Design review of a helical minibinder against a cyclic nucleotide-binding protein

The binder covers a surface formed by the target's N-terminal tail, the helix that follows it and a neighbouring face of beta strands. This patch mixes methionines, leucines and a phenylalanine with a few charged and polar side chains. The target is a cyclic nucleotide-binding protein from Alphaproteobacteria, possibly a single domain of it.

Target sequence: MQLTLEKILVLKNVPLFAGVPESALSDFIAASEEIAAMVGSDIIKEGEMWSDMYVILQGQVRLHKNGKTFKEFSTNDIFGELGALDPAPSDVTVTATDDTMMFKISGEALYRLMNEHKSLERSIIVSLCRHLRAANAAGLT

Starting binder, 67 residues: DRRDRDREEDRRLRLMGREYREYAKEFEKARKSNDAKEKRKFLMRLAFLLILIRAFERYIRRRRRAQ

Folding the sequences together gives this model.
């Protein structure tokens, strides 16, 4: 049974995809992997190459290092767009703080979709701008 | 046509419900075999499918009320 329509409906709740047409969402789904993380498991460990973006469908994660939490993400949030666009060893560990269901997309696939869908490219750029503004306001640069 | 769309939506929701029940049978088989990896695999599949079913139900309700 194809579940593409239902996955599109779930992605429409994600602010990143506001204004993104369904054809772009369908292509995103086709390029993505469905993954799950149990509460307490690490999704990305400090020092590992971070090159994927994640879309949380349900659940919660925290970004942390040395016992300090820098950021939390929950249902309908995205994280890792910086790693997908500019891969580097991670400075933090990402750990599920609840059982978490996500879409995962590689940076290579994300760049391809951005080239094909200008609306998605704009949404990614806006997301980066918002994260930068939030980081500046919090003094986390 | 609105009626054709409603009937197709209802049919699709019924098919998703059947798929959920089939995965639940696989989970029970994994539970009886006491295979921790298989139990987790099917439990996560059930959770994912439930997310999709709930999203589709909400969409149907919103669309039909807005008419």
């Amino acid at each position: 049974m194809q579940l593409t329509l239902e996955k599109i409906l779930v992605l429409k709740n994600v602010p990143l995809f506001a204004g993104v047409p369904e054809s772009a969402l369908s292509d995103f789904i086709a390029a993505s992997e469905e993954i799950a993380a149990m509460v307490g498991s690490d999704i990305i460990k400090e020092g590992e190459m971070w090159s994927d973006m994640y879309v949380i469908l349900q659940g919660q994660v925290r970004l942390h290092k040395n016992g300090k939490t820098f950021k939390e993400f929950s249902t309908n949030d995205i994280f890792g767009e910086l790693g997908a666009l500019d891969p580097a060893p991670s400075d933090v560990t990402v750990t599920a703080t609840d059982d978490t269901m996500m879409f995962k997309i590689s940076g290579e696939a994300l760049y391809r979709l951005m080239n094909e869908h200008k609306s998605l490219e704009r949404s990614i750029i806006v997301s980066l701008c918002r994260h930068l503004r939030a980081a500046n306001a919090a003094g986390l640069t | 046509d609105r009626r054709d769309r409603d009937r197709e939506e209802d049919r699709r929701l019924r098919l998703m419900g059947r798929e959920y029940r089939e995965y639940a049978k696989e989970f029970e088989k994994a539970r009886k075999s006491n295979d921790a990896k298989e139990k987790r695999k099917f439990l996560m599949r059930l959770a994912f499918l439930l997310i999709l079913i709930r999203a589709f139900e909400r969409y149907i309700r919103r669309r039909r009320r807005a008419q």

The binder's first helix lies against the target's N-terminus, while its second spans the target's helix and strands. All structures and binding effects described here are computed, and none is measured in an experiment. Each round makes substitutions in the best design so far and is judged against it.

Round 1. The substitutions are Arg12Val, Glu19Met and Leu49Phe. Binder Arg12 rests on target Met1, hydrogen-bonds to the Gln2 backbone and forms a salt bridge with Glu6, while binder Glu19 and Leu49 only graze target Met1 and Leu3, respectively. The variant comes out far behind in the prediction, with no reliable bound arrangement, and is dropped. Valine cannot make either of arginine's polar links, a plausible cause, though the other substitutions may contribute.

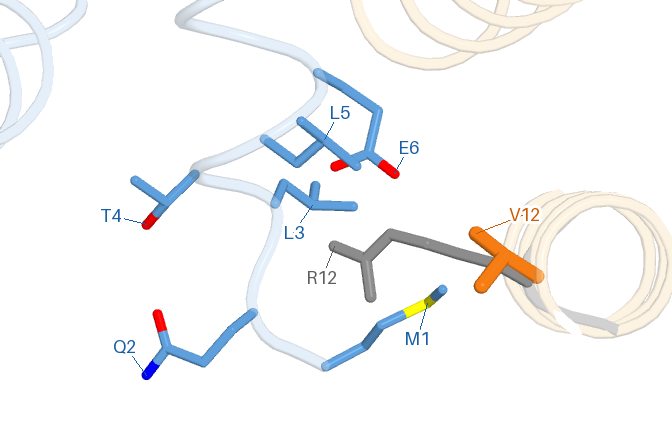
Arg12Val, overlaid on the earlier design's pose beside target Met1 through Glu6, with the old side chain gray, the new one orange and target residues blue. Only one of the repeated predictions is pictured each time, with dashes for its possible hydrogen bonds; the text counts only contacts that most of the models share.

Round 2. Leu15Ala, Met16Leu and Phe56Leu are tried together. Binder Leu15 touches target Met1, binder Met16 lies against target Met1, Leu3 and Glu6, and binder Phe56 meets target Glu6. Predicted binding is essentially unchanged, so the starting design stays. Each replacement keeps the same partners, and binder Arg12 also reaches target Leu5. These positions appear to accept other nonpolar side chains.

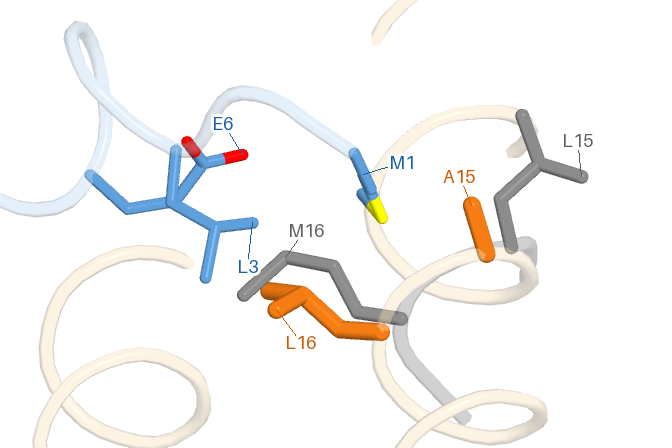
Met16Leu and Leu15Ala with target Met1, Leu3 and Glu6.

Round 3. This round combines Met16Glu, Glu19Tyr and Phe48Leu. Binder Met16 and Glu19 face the target's N-terminus, and binder Phe48 covers target Glu34, Leu57, Met101 and Phe103 on the strands. The predicted effect is strongly negative, and the set is discarded. The variant cannot be placed with confidence. A negative charge near target Glu6 and the loss of a broad ring on the strands are both possible causes.

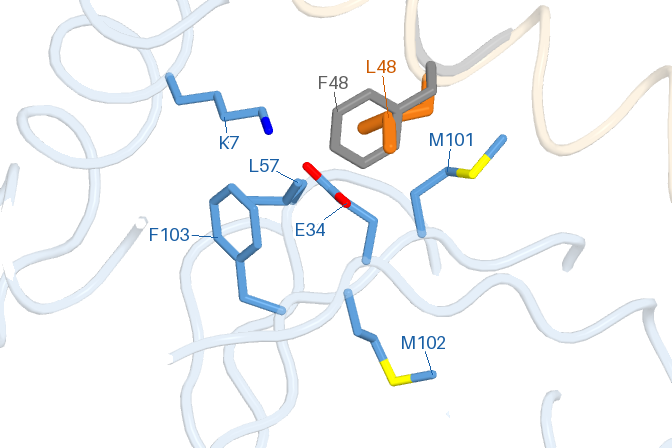
Phe48Leu among target Glu34, Leu57, Met101 and Phe103.

Round 4. Leu52Ala changes a binder residue that nestles against target Leu3, Glu6 and Lys7. It is predicted to diminish binding sharply and is not kept. No dependable model of the complex emerges. Alanine's methyl group probably leaves a gap where leucine meets target Leu3 and the hydrocarbon stems of the charged residues.

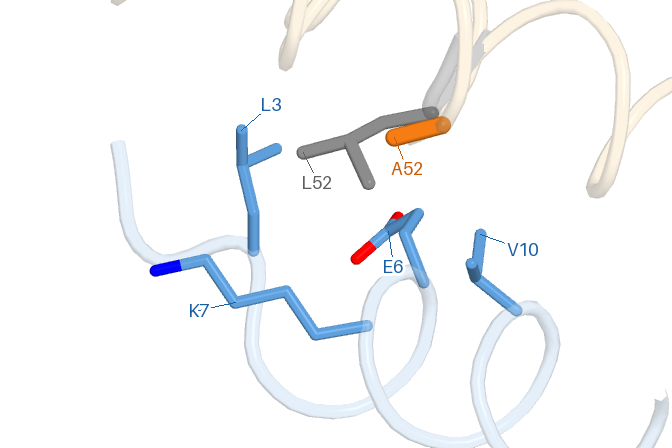
Leu52Ala with target Leu3, Glu6, Lys7 and Val10.

Round 5. Met16Arg replaces the binder methionine lying on target Met1, Leu3 and Glu6. In the prediction it falls far behind, leaving the starting design in place. The binding mode becomes uncertain. Although arginine could in principle pair with target Glu6, variants with either charge here fare badly while the one with leucine holds level, suggesting that the nonpolar neighbours set the preference.

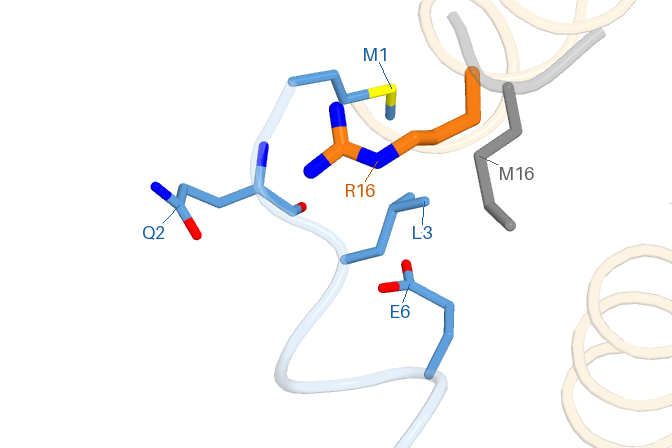
Met16Arg, overlaid on the earlier design's pose, near target Met1, Gln2, Leu3 and Glu6.

Round 6. Glu19Lys accompanies Phe48His and Ile51Ser. Binder Glu19 skims target Met1, binder Phe48 covers the strand patch around target Leu57 and Phe103, and binder Ile51 contacts target Gln58 and Met101. The predicted effect is heavily negative, and none is retained. The complex has no well-defined arrangement. Smaller, more polar side chains at 48 and 51 would cover the greasy strand face poorly, although no single substitution is isolated.

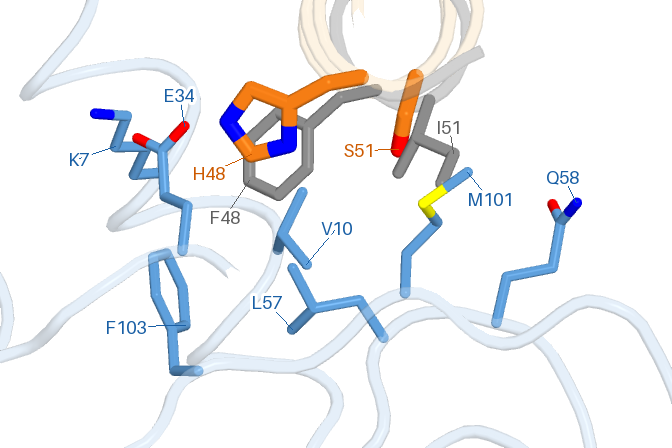
Phe48His and Ile51Ser, overlaid on the earlier design's pose, with target Leu57, Gln58, Met101 and Phe103.

Round 7. Arg40Ile alters the binder residue that leans on target Met38, in a loop at the edge of the site. It comes out behind in the prediction and is set aside. Isoleucine makes no consistent contact with the target. Its short, branched side chain probably cannot span the distance that arginine does.

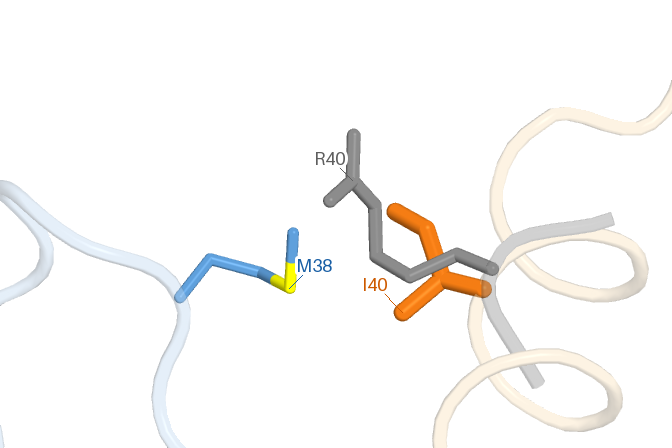
Arg40Ile and target Met38.

Round 8. The substitutions are Met44Ile, Phe56Leu and Arg58Pro. Binder Met44 touches target Ala36, Met38 and Met101, binder Phe56 meets target Glu6, and binder Arg58 brushes target Asn13. Together they are predicted to diminish binding greatly and are dropped. No trustworthy placement is found. Proline is the leading suspect, since it breaks backbone hydrogen bonding within a helix and could distort the one carrying most of the interface.

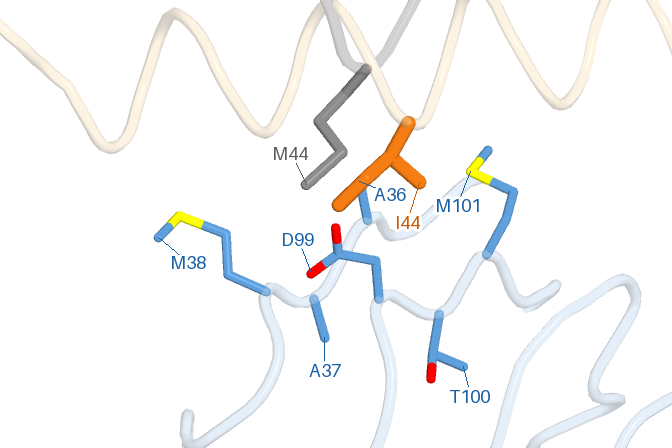
Met44Ile with nearby target residues, including Ala36, Met38 and Met101.

Round 9. Glu19Tyr is paired with Leu52Asp. Binder Glu19 has only a glancing contact with target Met1, whereas binder Leu52 sits against target Leu3, Glu6 and Lys7. The pair lands far behind in the prediction and is discarded. The binder's position is left unresolved. Aspartate would put a short, charged group into a hydrophobic contact beside target Glu6, a likely cost, though the tyrosine's share is unknown.

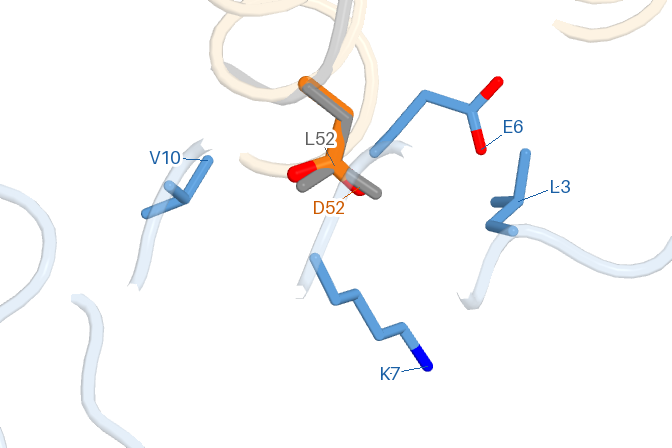
Leu52Asp, overlaid on the earlier design's pose, with target Leu3, Glu6, Lys7 and Val10.

Round 10. Leu15Arg is paired with Met44Ile. Binder Leu15 touches target Met1, and binder Met44 spans target Ala36, Met38 and Met101. The pair is predicted to boost binding and becomes the best design so far. Arg15 keeps the contact with target Met1, while Ile44 retains only target Ala36. The contacts do not explain the gain, and neither substitution can claim it alone. The result does strengthen the suspicion of proline in round 8.

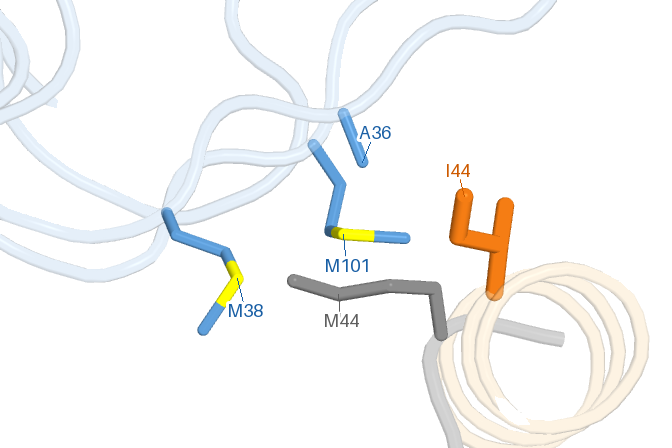
Met44Ile with target Ala36, Met38 and Met101.

Round 11. Ala55Val enlarges a binder residue that lightly touches target Leu9 and Val10. The predicted effect is severely negative, so alanine stays. The variant yields no convincing complex. There may be too little room for valine's branches where the helices approach each other, and valine is also less suited to a helix than alanine.

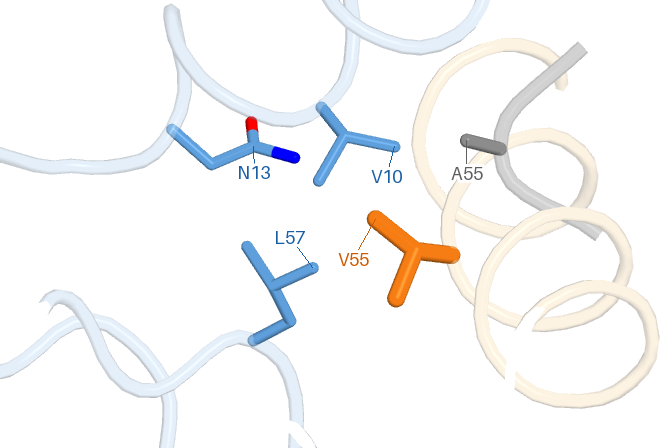
Ala55Val near target Val10, Asn13 and Leu57.

Round 12. Leu43Arg changes a binder residue with no lasting contact to the target. It comes out ahead in the prediction and is carried forward. Arg43 lies along target Met38 and forms a salt bridge with target Asp99. Its length and positive charge probably let it use a part of the rim that leucine leaves untouched.

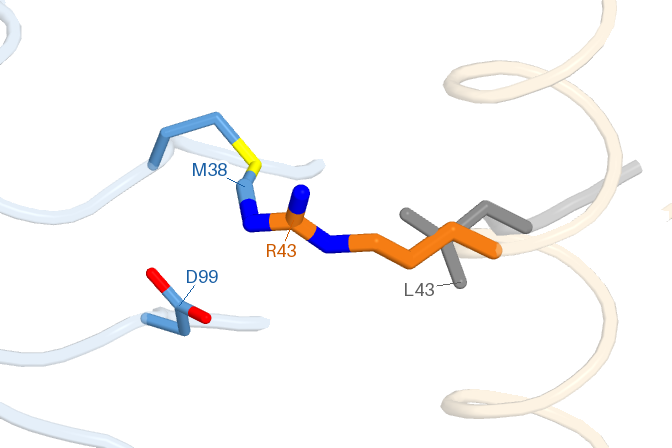
Leu43Arg with target Met38 and Asp99.

Round 13. Ile51Leu rearranges the branching of the binder side chain on target Gln58 and Met101. The predicted effect is negative, and isoleucine is kept. Leu51 only grazes target Leu57 and Gln58. Binder Arg12 loses its hydrogen bond to target Gln2, binder Arg43 its salt bridge to target Asp99, and binder Ala47 its contact with target Met101. Binder Lys37 and Arg40 pick up target Met38, and Arg40 pairs with target Asp99. Shape seems to matter here, with a poorer fit shifting the wider interface.

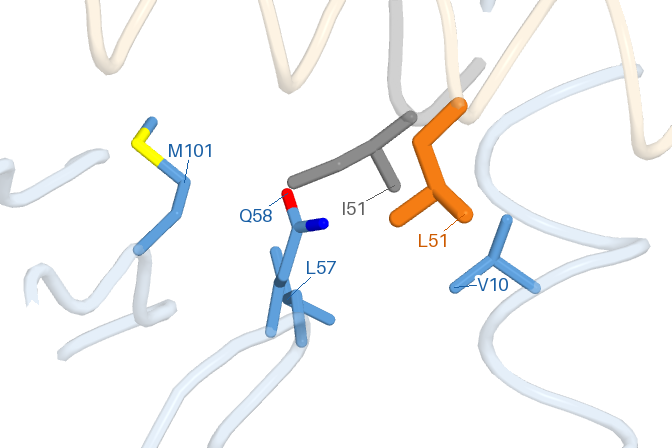
Ile51Leu with target Val10, Leu57, Gln58 and Met101.

Round 14. Arg54His and Tyr59Phe are made together. Binder Arg54 brushes target Gln58, and binder Tyr59 rests on target Leu9. They are predicted to diminish binding and are not adopted. Phe59 still meets target Leu9, but His54 makes no steady contact. Binder Lys37 and Arg40 gain contacts around target Met38 and Asp99, while the Arg43 salt bridge disappears, along with binder Arg15's contact to target Met1 and binder Ala47's to target Met101. Either the shorter histidine or the missing hydroxyl could underlie this shift.

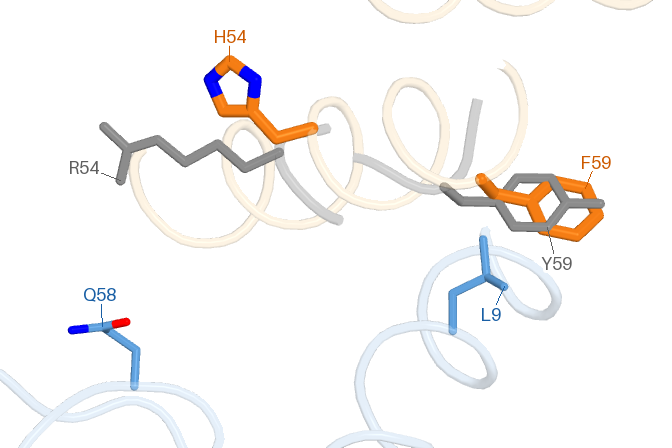
Tyr59Phe and Arg54His with target Leu9 and Gln58.

Round 15. This round combines Arg43Gln, Ala47Glu and Leu52Trp. Binder Arg43 engages target Met38 and Asp99, binder Ala47 touches target Met101, and binder Leu52 meets target Leu3, Glu6 and Lys7. The predicted effect is positive, and all are carried forward. Gln43 gives up the rim contacts, Glu47 stays on target Met101, and binder Phe56 adds target Leu5. Trp52 keeps leucine's partners and extends to target Val10, Leu57 and Phe103. A ring bridging the target's helix and strands is a plausible source of the gain, though it is not tested separately against leucine.

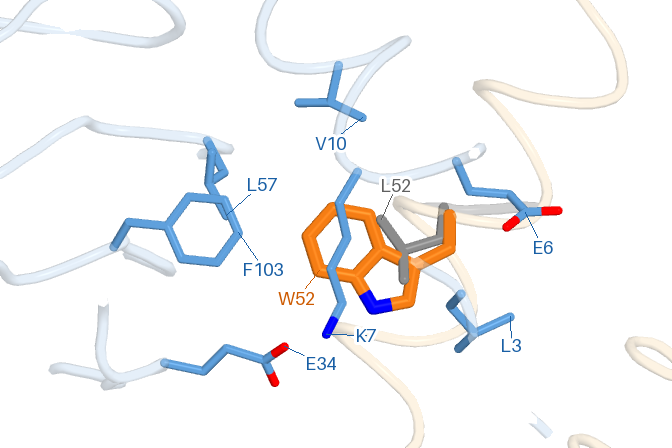
Leu52Trp among target Leu3, Glu6, Lys7, Val10, Leu57 and Phe103.

Round 16. Trp52Met replaces the binder ring that reaches from target Leu3 and Val10 across to Leu57 and Phe103. The variant trails far behind in the prediction, so tryptophan remains. Its bound position is no longer clear. Methionine is hydrophobic but slender and flexible, and probably cannot fill the space as the ring does. Leucine supports a complex in earlier designs, so shape and the surrounding substitutions may matter as well as size.

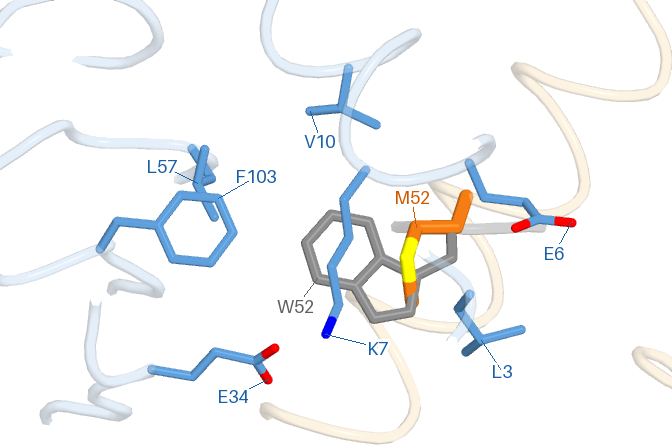
Trp52Met with target Leu3, Val10, Leu57, Phe103 and their neighbours.

Round 17. Arg40Tyr changes the binder residue beside target Met38. Predicted binding stays about level, and arginine is retained. Tyr40 preserves the contact with target Met38. Taken with the isoleucine result, this suggests that reach matters more than charge at this position.

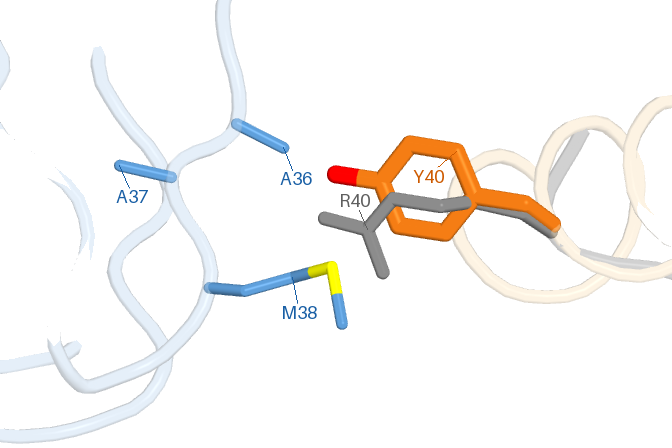
Arg40Tyr with target Ala36, Ala37 and Met38.

The best design overall is the one from round 15, carrying Leu15Arg, Leu43Gln, Met44Ile, Ala47Glu and Leu52Trp. It comes out far ahead of the start in the prediction, with a confidently modelled interface.

Final binder: DRRDRDREEDRRLRRMGREYREYAKEFEKARKSNDAKEKRKFQIRLEFLLIWIRAFERYIRRRRRAQ

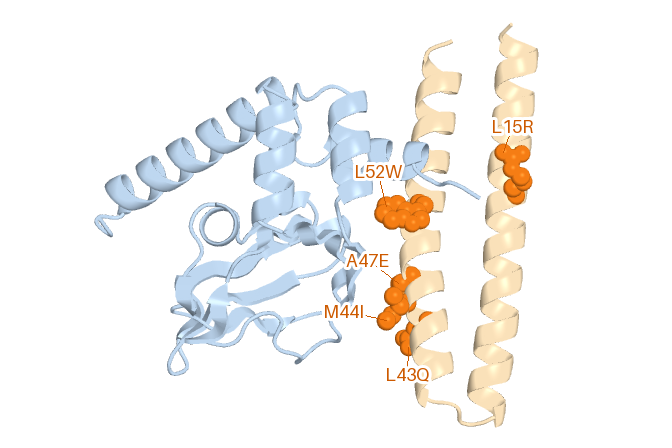
The final complex, with the target pale blue, the binder pale orange and side chains that differ from the start as orange spheres.

The predictions favor a hydrophobic centre on the binder's second helix. Tryptophan at 52 joins the target's helix to its strands, Phe48 covers the strand face around target Leu57 and Met101, and isoleucine suits 51 better than leucine. Position 55 does better as alanine than valine. Binder Phe56 and Tyr59 extend the contact along the target's helix, and keeping Arg54 with Tyr59 is preferred to the paired replacement tried.

At the target's N-terminus, the favored designs keep binder Arg12 for its links to target Gln2 and Glu6, with a nonpolar side chain at 16. Position 15 is more permissive. At the opposite rim, position 40 needs enough length to reach target Met38, and Ile44 rests on target Ala36. Arginine at 43 can usefully pair with target Asp99, though the best design does without it. The predictions argue against charge at 16, shrinking or adding polarity to the centre at 48, 51 and 52, and proline within the second helix, bearing in mind that several of these appear only alongside other substitutions.